Substitutions in a minibinder designed against PhoP

The target is the alkaline phosphatase synthesis transcriptional regulatory protein PhoP from Planctomycetia.

Target sequence: MEATIVLAEDEPQLRGLYVEWLRRSGFRVHEAADGGEALAQVRAVRPDLLILDLWMPVLNGLEVVEHLARSSEAVGLRIVILSHQDDAETRLEGFSLGIADYWTKDLSLAELLARIAMVLGSPPSGPGASEAEAEVDG

Starting binder sequence: SPFITLDELKQIFHELYIPLRKPRRRELAAAGGDKEERRRIREKYDKIKAENNPIAKAAIEIYKEAQAAQ

Modelled complex:
Amino acid sequence: MEATIVLAEDEPQLRGLYVEWLRRSGFRVHEAADGGEALAQVRAVRPDLLILDLWMPVLNGLEVVEHLARSSEAVGLRIVILSHQDDAETRLEGFSLGIADYWTKDLSLAELLARIAMVLGSPPSGPGASEAEAEVDG
Amino acid sequence: SPFITLDELKQIFHELYIPLRKPRRRELAAAGGDKEERRRIREKYDKIKAENNPIAKAAIEIYKEAQAAQ
């Protein structure tokens, strides 16, 4: 019953803090320092949840989501963006691409854990919406 | 009854924000190194986005409500 998380965050001290906290909370955690590593980890690990910082080198968080939204590799994957700012345009773009939620980094670690538990308790909402639905025109 | 579908959410994003991207880029490029003009261009588009942000937030909440009601 141990959920697997990929955490993508380019700032190493913050990444270490999140990883340590999540592992102590009972999750199996794999880390990525940029968007390219995030994609590689999703393919290799097949996590239950991908937590993405918005601003990362190589690929930013929305570019990672866009790539995954075009791929069957994201079936069953829950994606959350974690960002310093609540930008309505970016939030809307993320939800239109199928993210499960969008959180700000001002959350306490306890609040973060509670939200992770809620996302993991809900069915995935995004990548399951396939082009097959678009073909059903009667 | 459905409130907002995923396709409708995509359409709202495209209507509110996509049309702003190319004109903003063009105007900034034309301003070159003129700091005053670049600042005015940024403020112009920031104001338009600020007018749209509440619509975007409401659309997301309606979409999330529709998902929860399944």

All structures and binding effects described here are computed predictions, not measurements.

1. When tyrosine in place of Arg21 is introduced into the parent (the best design so far, here the starting binder), predicted binding declines sharply. Arg21, on the binder's first helix, forms salt bridges with target Glu89 and Glu93. The variant cannot be placed reliably on the target, plausibly because a neutral ring cannot supply the charge that suits this acidic pair.

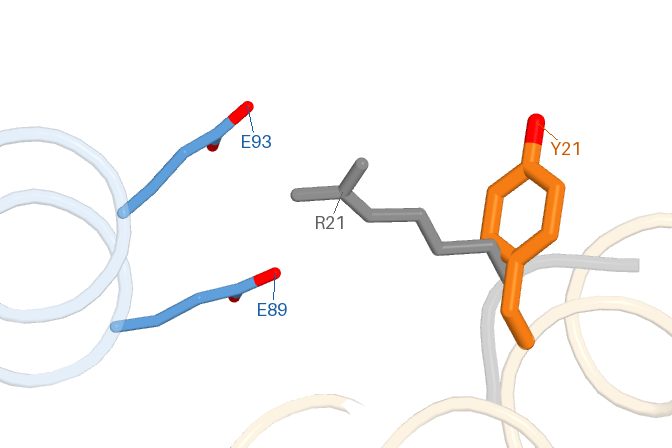
Tyrosine (orange) in place of binder Arg21 (gray), overlaid on the parent's pose, with target Glu89 and Glu93 (blue). Each close-up shows one of several predicted models, with close polar atoms joined by dashes; the text counts only contacts that most of the models share.

2. Against the parent, valine in place of Ala56 is predicted to give a much poorer binder. Ala56, on the second helix, rests its methyl group against target Leu92. No dependable arrangement emerges with valine, which suggests that the space is too tight for a branched side chain.

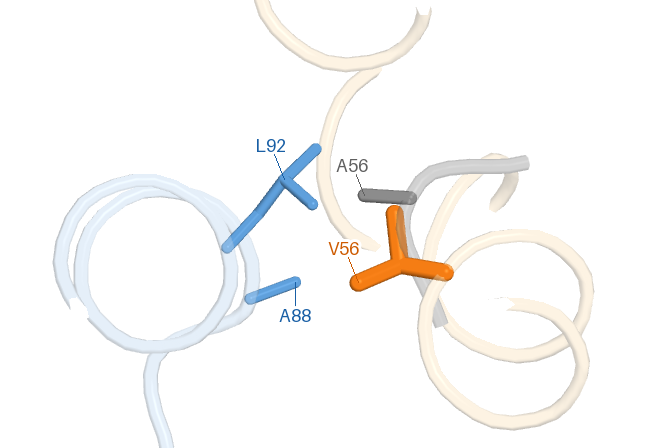
Valine in place of binder Ala56, with target Ala88 and Leu92.

3. Phenylalanine in place of Ile12, together with serine in place of Ala66, seems to hurt modelled binding badly. In the parent, Ile12 on the first helix grazes target Leu92, while Ala66 on the second has no lasting contact. The variant's position is uncertain. A bulky ring may disturb packing near target Leu92, but this design does not separate the two substitutions.

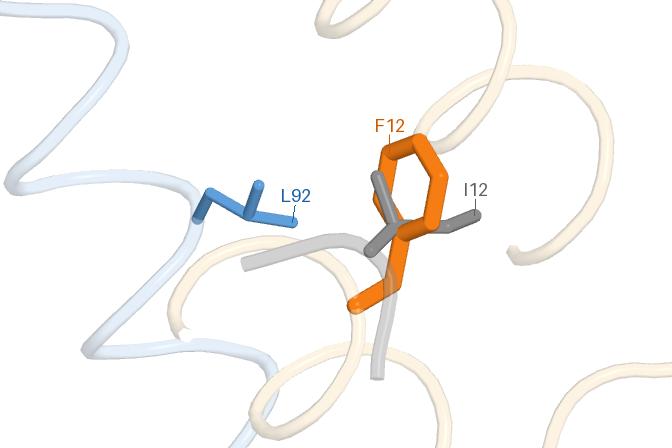
Phenylalanine in place of binder Ile12, overlaid on the parent's pose, with target Leu92.

4. Glutamine in place of Ile60 is expected to render the binder far less sticky toward the target. From the second helix, Ile60 lies against target Arg91, Leu92 and Phe95. A polar amide is probably a poor partner for this largely hydrophobic patch, and the variant has no well-defined binding mode.

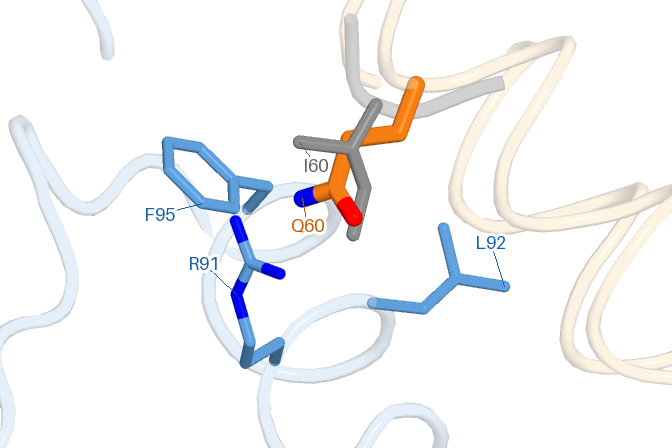
Glutamine in place of binder Ile60, overlaid on the parent's pose, with target Arg91, Leu92 and Phe95.

5. When arginine is introduced in place of Ala56, computed binding falls steeply. The close fit of alanine against target Leu92 gives way to a complex too uncertain to interpret. Arginine is long and charged whereas valine is compact and nonpolar, so their shared drawback is probably that both are larger than alanine.

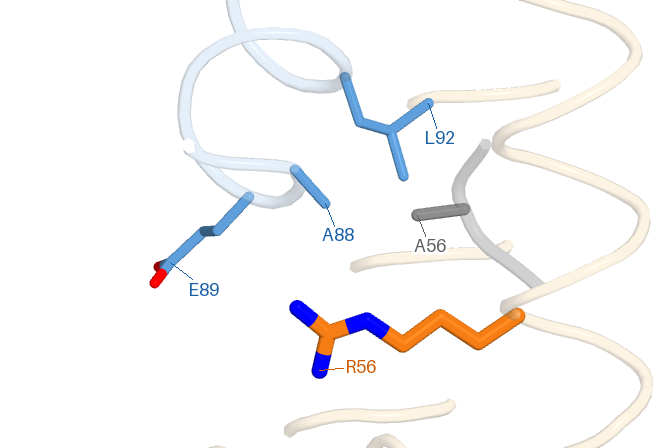
Arginine in place of binder Ala56, overlaid on the parent's pose, with target Ala88, Glu89 and Leu92.

6. Relative to the parent, serine in place of Phe13 is predicted to leave a far weaker binder. The ring of Phe13 extends from the first helix to cover target Leu92 and Glu93. Serine offers almost none of that nonpolar surface, which may be why the variant finds no convincing position on the target.

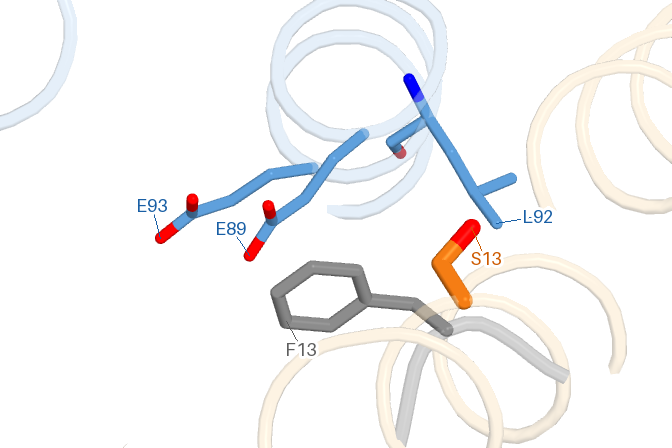
Serine in place of binder Phe13, overlaid on the parent's pose, with target Glu89, Leu92 and Glu93.

7. Leucine in place of Ile55, combined with aspartate in place of Lys57, appears to help predicted binding. Both lie on the second helix, where position 55 has no regular target contact before or after. Lys57 leans on target Ala88, whereas Asp57 forms a salt bridge with target Arg91. Reversing the charge beside that arginine is the likelier explanation, although neither substitution is tested alone. Both are carried forward in the new parent.

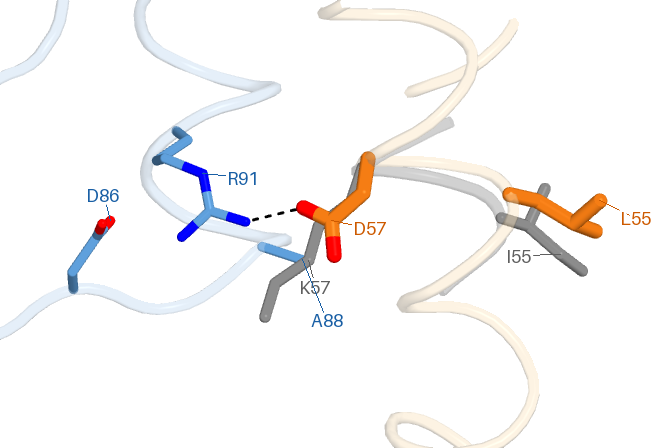
Aspartate in place of binder Lys57 and leucine in place of Ile55, with target Asp86, Ala88 and Arg91.

8. Glutamine in place of Asp57 and arginine in place of Ile60 together render the binder much less sticky in the prediction. The parent uses Asp57 to pair with target Arg91 and Ile60 to cover target Arg91, Leu92 and Phe95. The variant yields no trustworthy contacts. Removing a negative charge and adding a positive one near a target arginine could both contribute, as could lost hydrophobic packing.

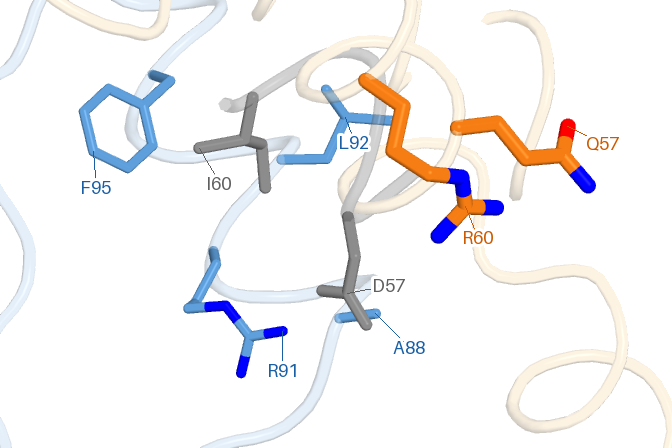
Arginine in place of binder Ile60 and glutamine in place of Asp57, overlaid on the parent's pose, with target Ala88, Arg91, Leu92 and Phe95.

9. When leucine in place of Lys10 and methionine in place of Asp57 enter the parent, modelled binding declines markedly. Lys10 on the first helix sits against target Ser96, and Asp57 makes a salt bridge to target Arg91 that methionine cannot form. The new complex is poorly defined, and the loss cannot be assigned to either substitution.

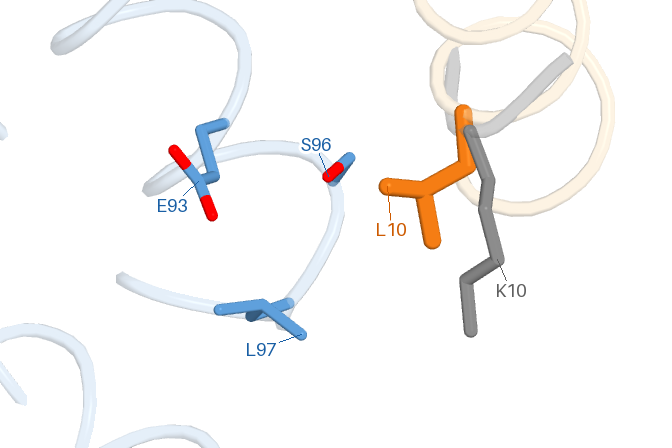
Leucine in place of binder Lys10, overlaid on the parent's pose, with target Glu93, Ser96 and Leu97.

10. Against the parent, phenylalanine in place of Ile60 is predicted to make a much poorer binder. The ring still meets target Arg91 and Phe95 but misses Leu92, and the binder shifts. Binder Phe13 gains contact with target Ser96, while binder Leu6, Tyr17 and Lys64 lose their packing against target Ser96, Leu92 and Phe95, respectively. Position 60 thus appears to need a particular shape as well as hydrophobicity.

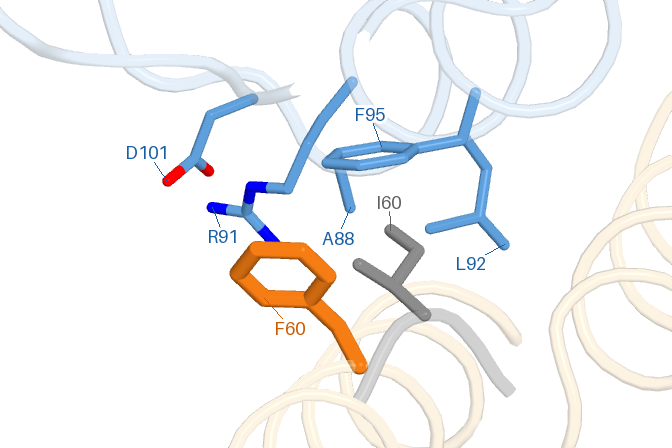
Phenylalanine in place of binder Ile60, with target Ala88, Arg91, Leu92, Phe95 and Asp101.

11. Threonine in place of Asn53, paired with phenylalanine in place of Ile60, seems to hurt computed binding severely. Asn53 on the second helix rests on target Ala88, which threonine only brushes, and Phe60 again misses target Leu92. Binder Lys49 adds packing against target Glu89, but binder Leu6 parts from target Ser96, and binder Tyr17 and Ala56 from target Leu92. Threonine does not rescue the phenylalanine substitution, and its own effect is unclear.

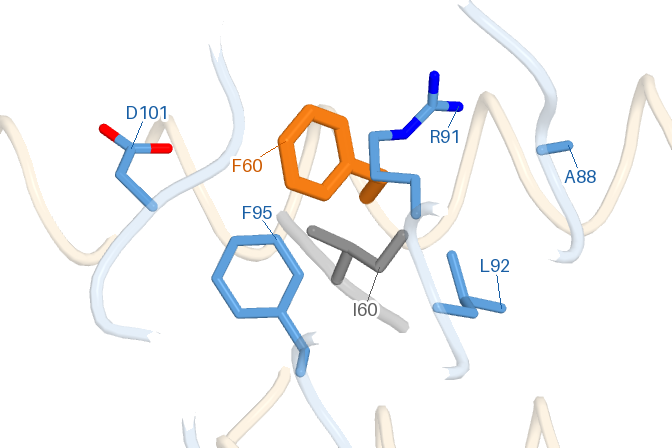
Phenylalanine in place of binder Ile60 in design 11, with target Ala88, Arg91, Leu92, Phe95 and Asp101.

12. Valine in place of Phe13 is expected to make the binder less sticky toward the target. Valine keeps the contact with target Leu92 but no longer reaches Glu93, while binder Leu9 and Ile12 settle against target Ser96 and Leu92, respectively. The penalty is milder than that of serine in the earlier parent, suggesting that a small hydrophobic side chain does part of the ring's work.

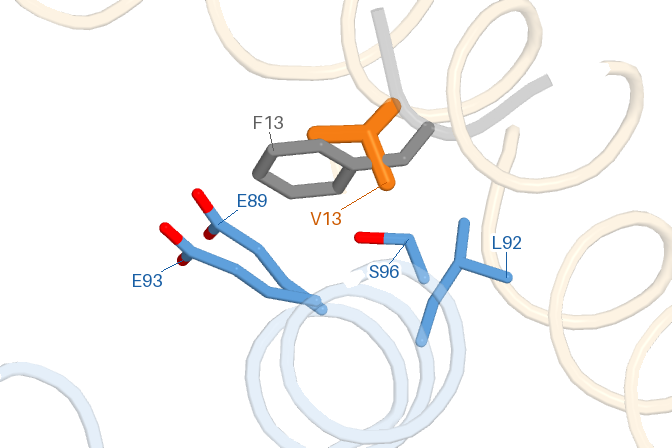
Valine in place of binder Phe13, with target Glu89, Leu92, Glu93 and Ser96.

13. When the parent receives arginine in place of Ala56 and glutamine in place of Asp57, predicted binding drops sharply. The original residues meet target Leu92 and Arg91, respectively, and their replacements give no reliable complex. Arginine at position 56 is damaging alone in design 5, so it may suffice here, with the missing negative charge a possible further cost.

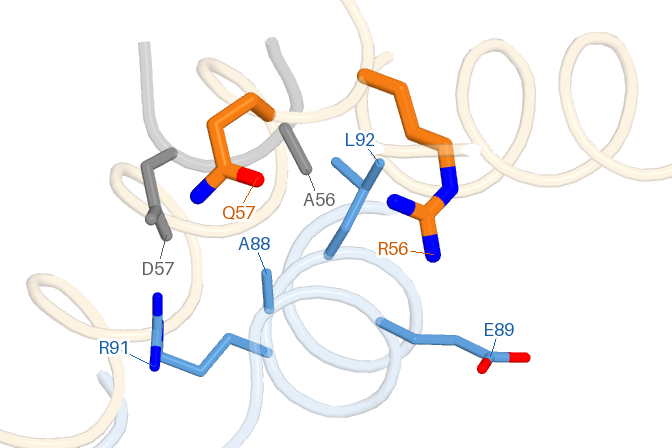
Arginine in place of binder Ala56 and glutamine in place of Asp57, overlaid on the parent's pose, with target Ala88, Glu89, Arg91 and Leu92.

14. Compared with the parent, serine in place of Lys10 plus leucine in place of Tyr63 is predicted to leave a far poorer binder. Lys10 touches target Ser96, and Tyr63 on the second helix lies against target Phe95. Both replacements are smaller and might leave these residues uncovered, but the variant's placement is doubtful and the separate effects are unresolved.

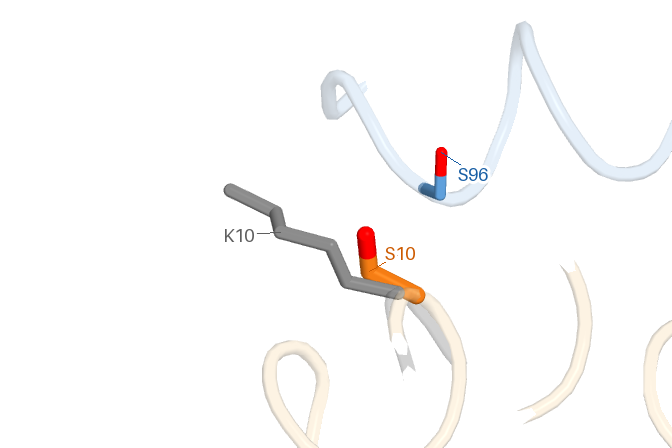
Serine in place of binder Lys10, overlaid on the parent's pose, with target Ser96.

15. Methionine in place of Leu16, with leucine in place of Gln67, seems to matter little for modelled binding. Before and after, position 16 on the first helix only skims target Leu92, and position 67 on the second only skims Ser125 in a target loop. Such marginal contacts are consistent with a neutral result, and the parent is retained.

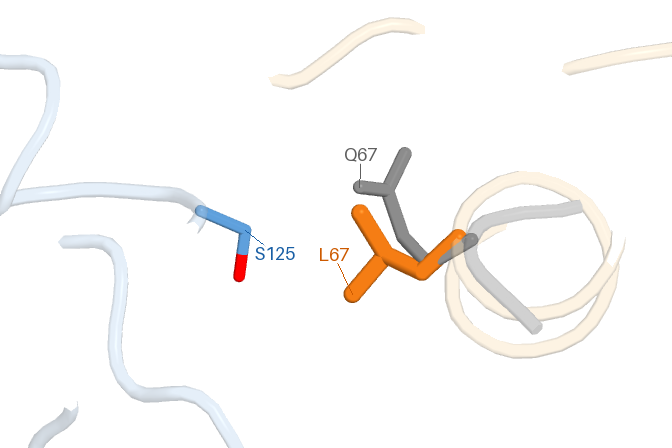
Leucine in place of binder Gln67, with target Ser125.

16. Threonine in place of Ile12 is computed to render the binder far less sticky. Ile12 has only a glancing contact with target Leu92, too little to explain why the variant lacks a settled position. Together with design 3, this hints that isoleucine supports the binder's own packing beside the interface.

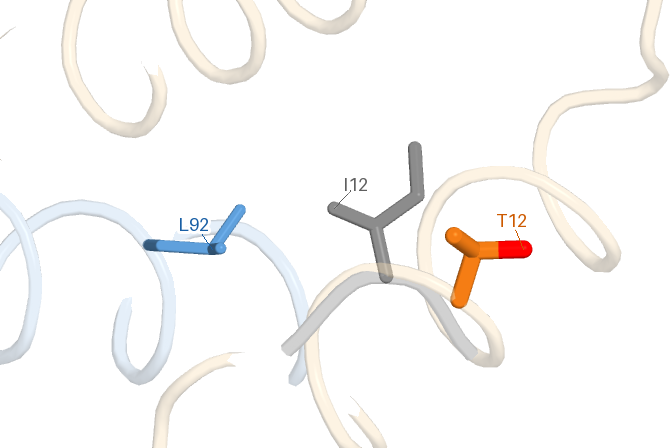
Threonine in place of binder Ile12, overlaid on the parent's pose, with target Leu92.

17. When threonine is introduced in place of Leu16, predicted binding improves. The smaller, more polar side chain remains at the fringe of target Leu92, just as leucine does, so the contacts do not account for the gain. Thr16 joins Leu55 and Asp57 in the new parent.

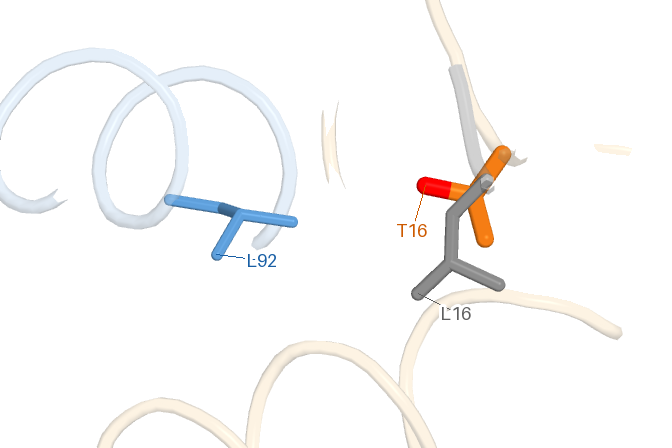
Threonine in place of binder Leu16, with target Leu92.

18. Against the parent, serine in place of Ala66 is predicted to give a better binder. Neither residue makes a persistent target contact from this site near the end of the second helix, but binder Phe13 now also reaches target Ser96. The effect is presumably indirect. It also points to Phe12 as the likelier liability in design 3, although the parents differ. Ser66 is carried forward.

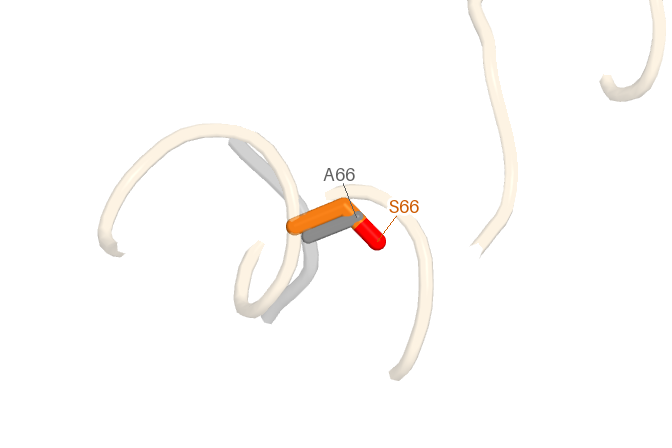
Serine in place of binder Ala66, with no target residue near enough to be drawn.

19. Leucine in place of Asn53 seems to hurt predicted binding greatly. Leucine preserves the contact with target Ala88, but binder Ala56, a helical turn away, loses its hold on target Leu92. The bulkier side chain may prevent the close approach that alanine needs. The parent is retained.

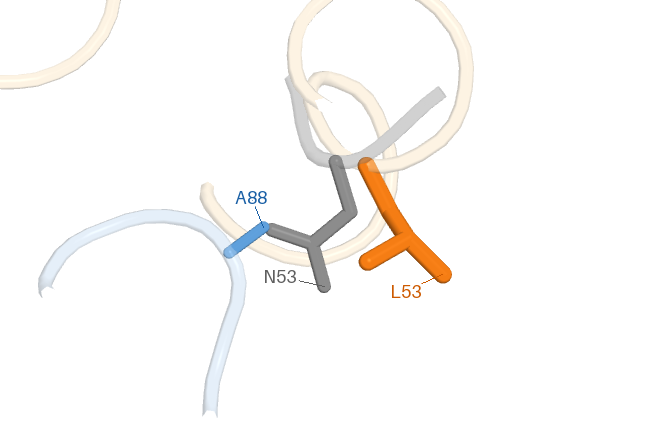
Leucine in place of binder Asn53, with target Ala88.

Design 18 ranks highest in the series. It differs from the start by Thr16, Leu55, Asp57 and Ser66, is predicted to bind far better, and has a confidently modelled interface.

Its sequence: SPFITLDELKQIFHETYIPLRKPRRRELAAAGGDKEERRRIREKYDKIKAENNPLADAAIEIYKESQAAQ

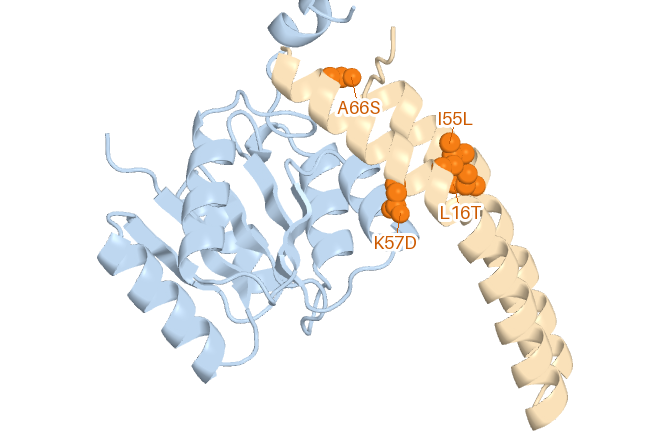
The complex of design 18 (pale orange) with the target (pale blue), with side chains that differ from the start as orange spheres.

The predictions favor a binder whose two helices enclose target Leu92 and Phe95 with closely fitted, mostly nonpolar side chains. Binder Leu9, Phe13, Tyr17, Ala56 and Ile60 surround the leucine, while binder Leu9, Ile60, Tyr63 and Lys64 meet the phenylalanine. Among the residues tried, position 13 does best with an aromatic ring, position 56 with the small alanine, and positions 12 and 60 with isoleucine. At the margins, binder Leu6, Lys10 and Phe13 cover target Ser96, and binder Tyr17 and Asn53 cover target Ala88.

Around this core, the predictions favor complementary charges: binder Arg21 for target Glu89 and Glu93, Lys49 for target Glu89, Asp57 for target Arg91, and Lys64 for target Asp101. Small polar residues at binder positions 16 and 66 also help despite little or no direct contact. The substitutions to avoid are those that enlarge position 56, shrink position 13, put a polar, charged or aromatic residue at position 60, or place threonine at position 12 or leucine at position 53. Removing the charge at position 21 is also disfavored, and probably at position 57, where it is tested only alongside other substitutions.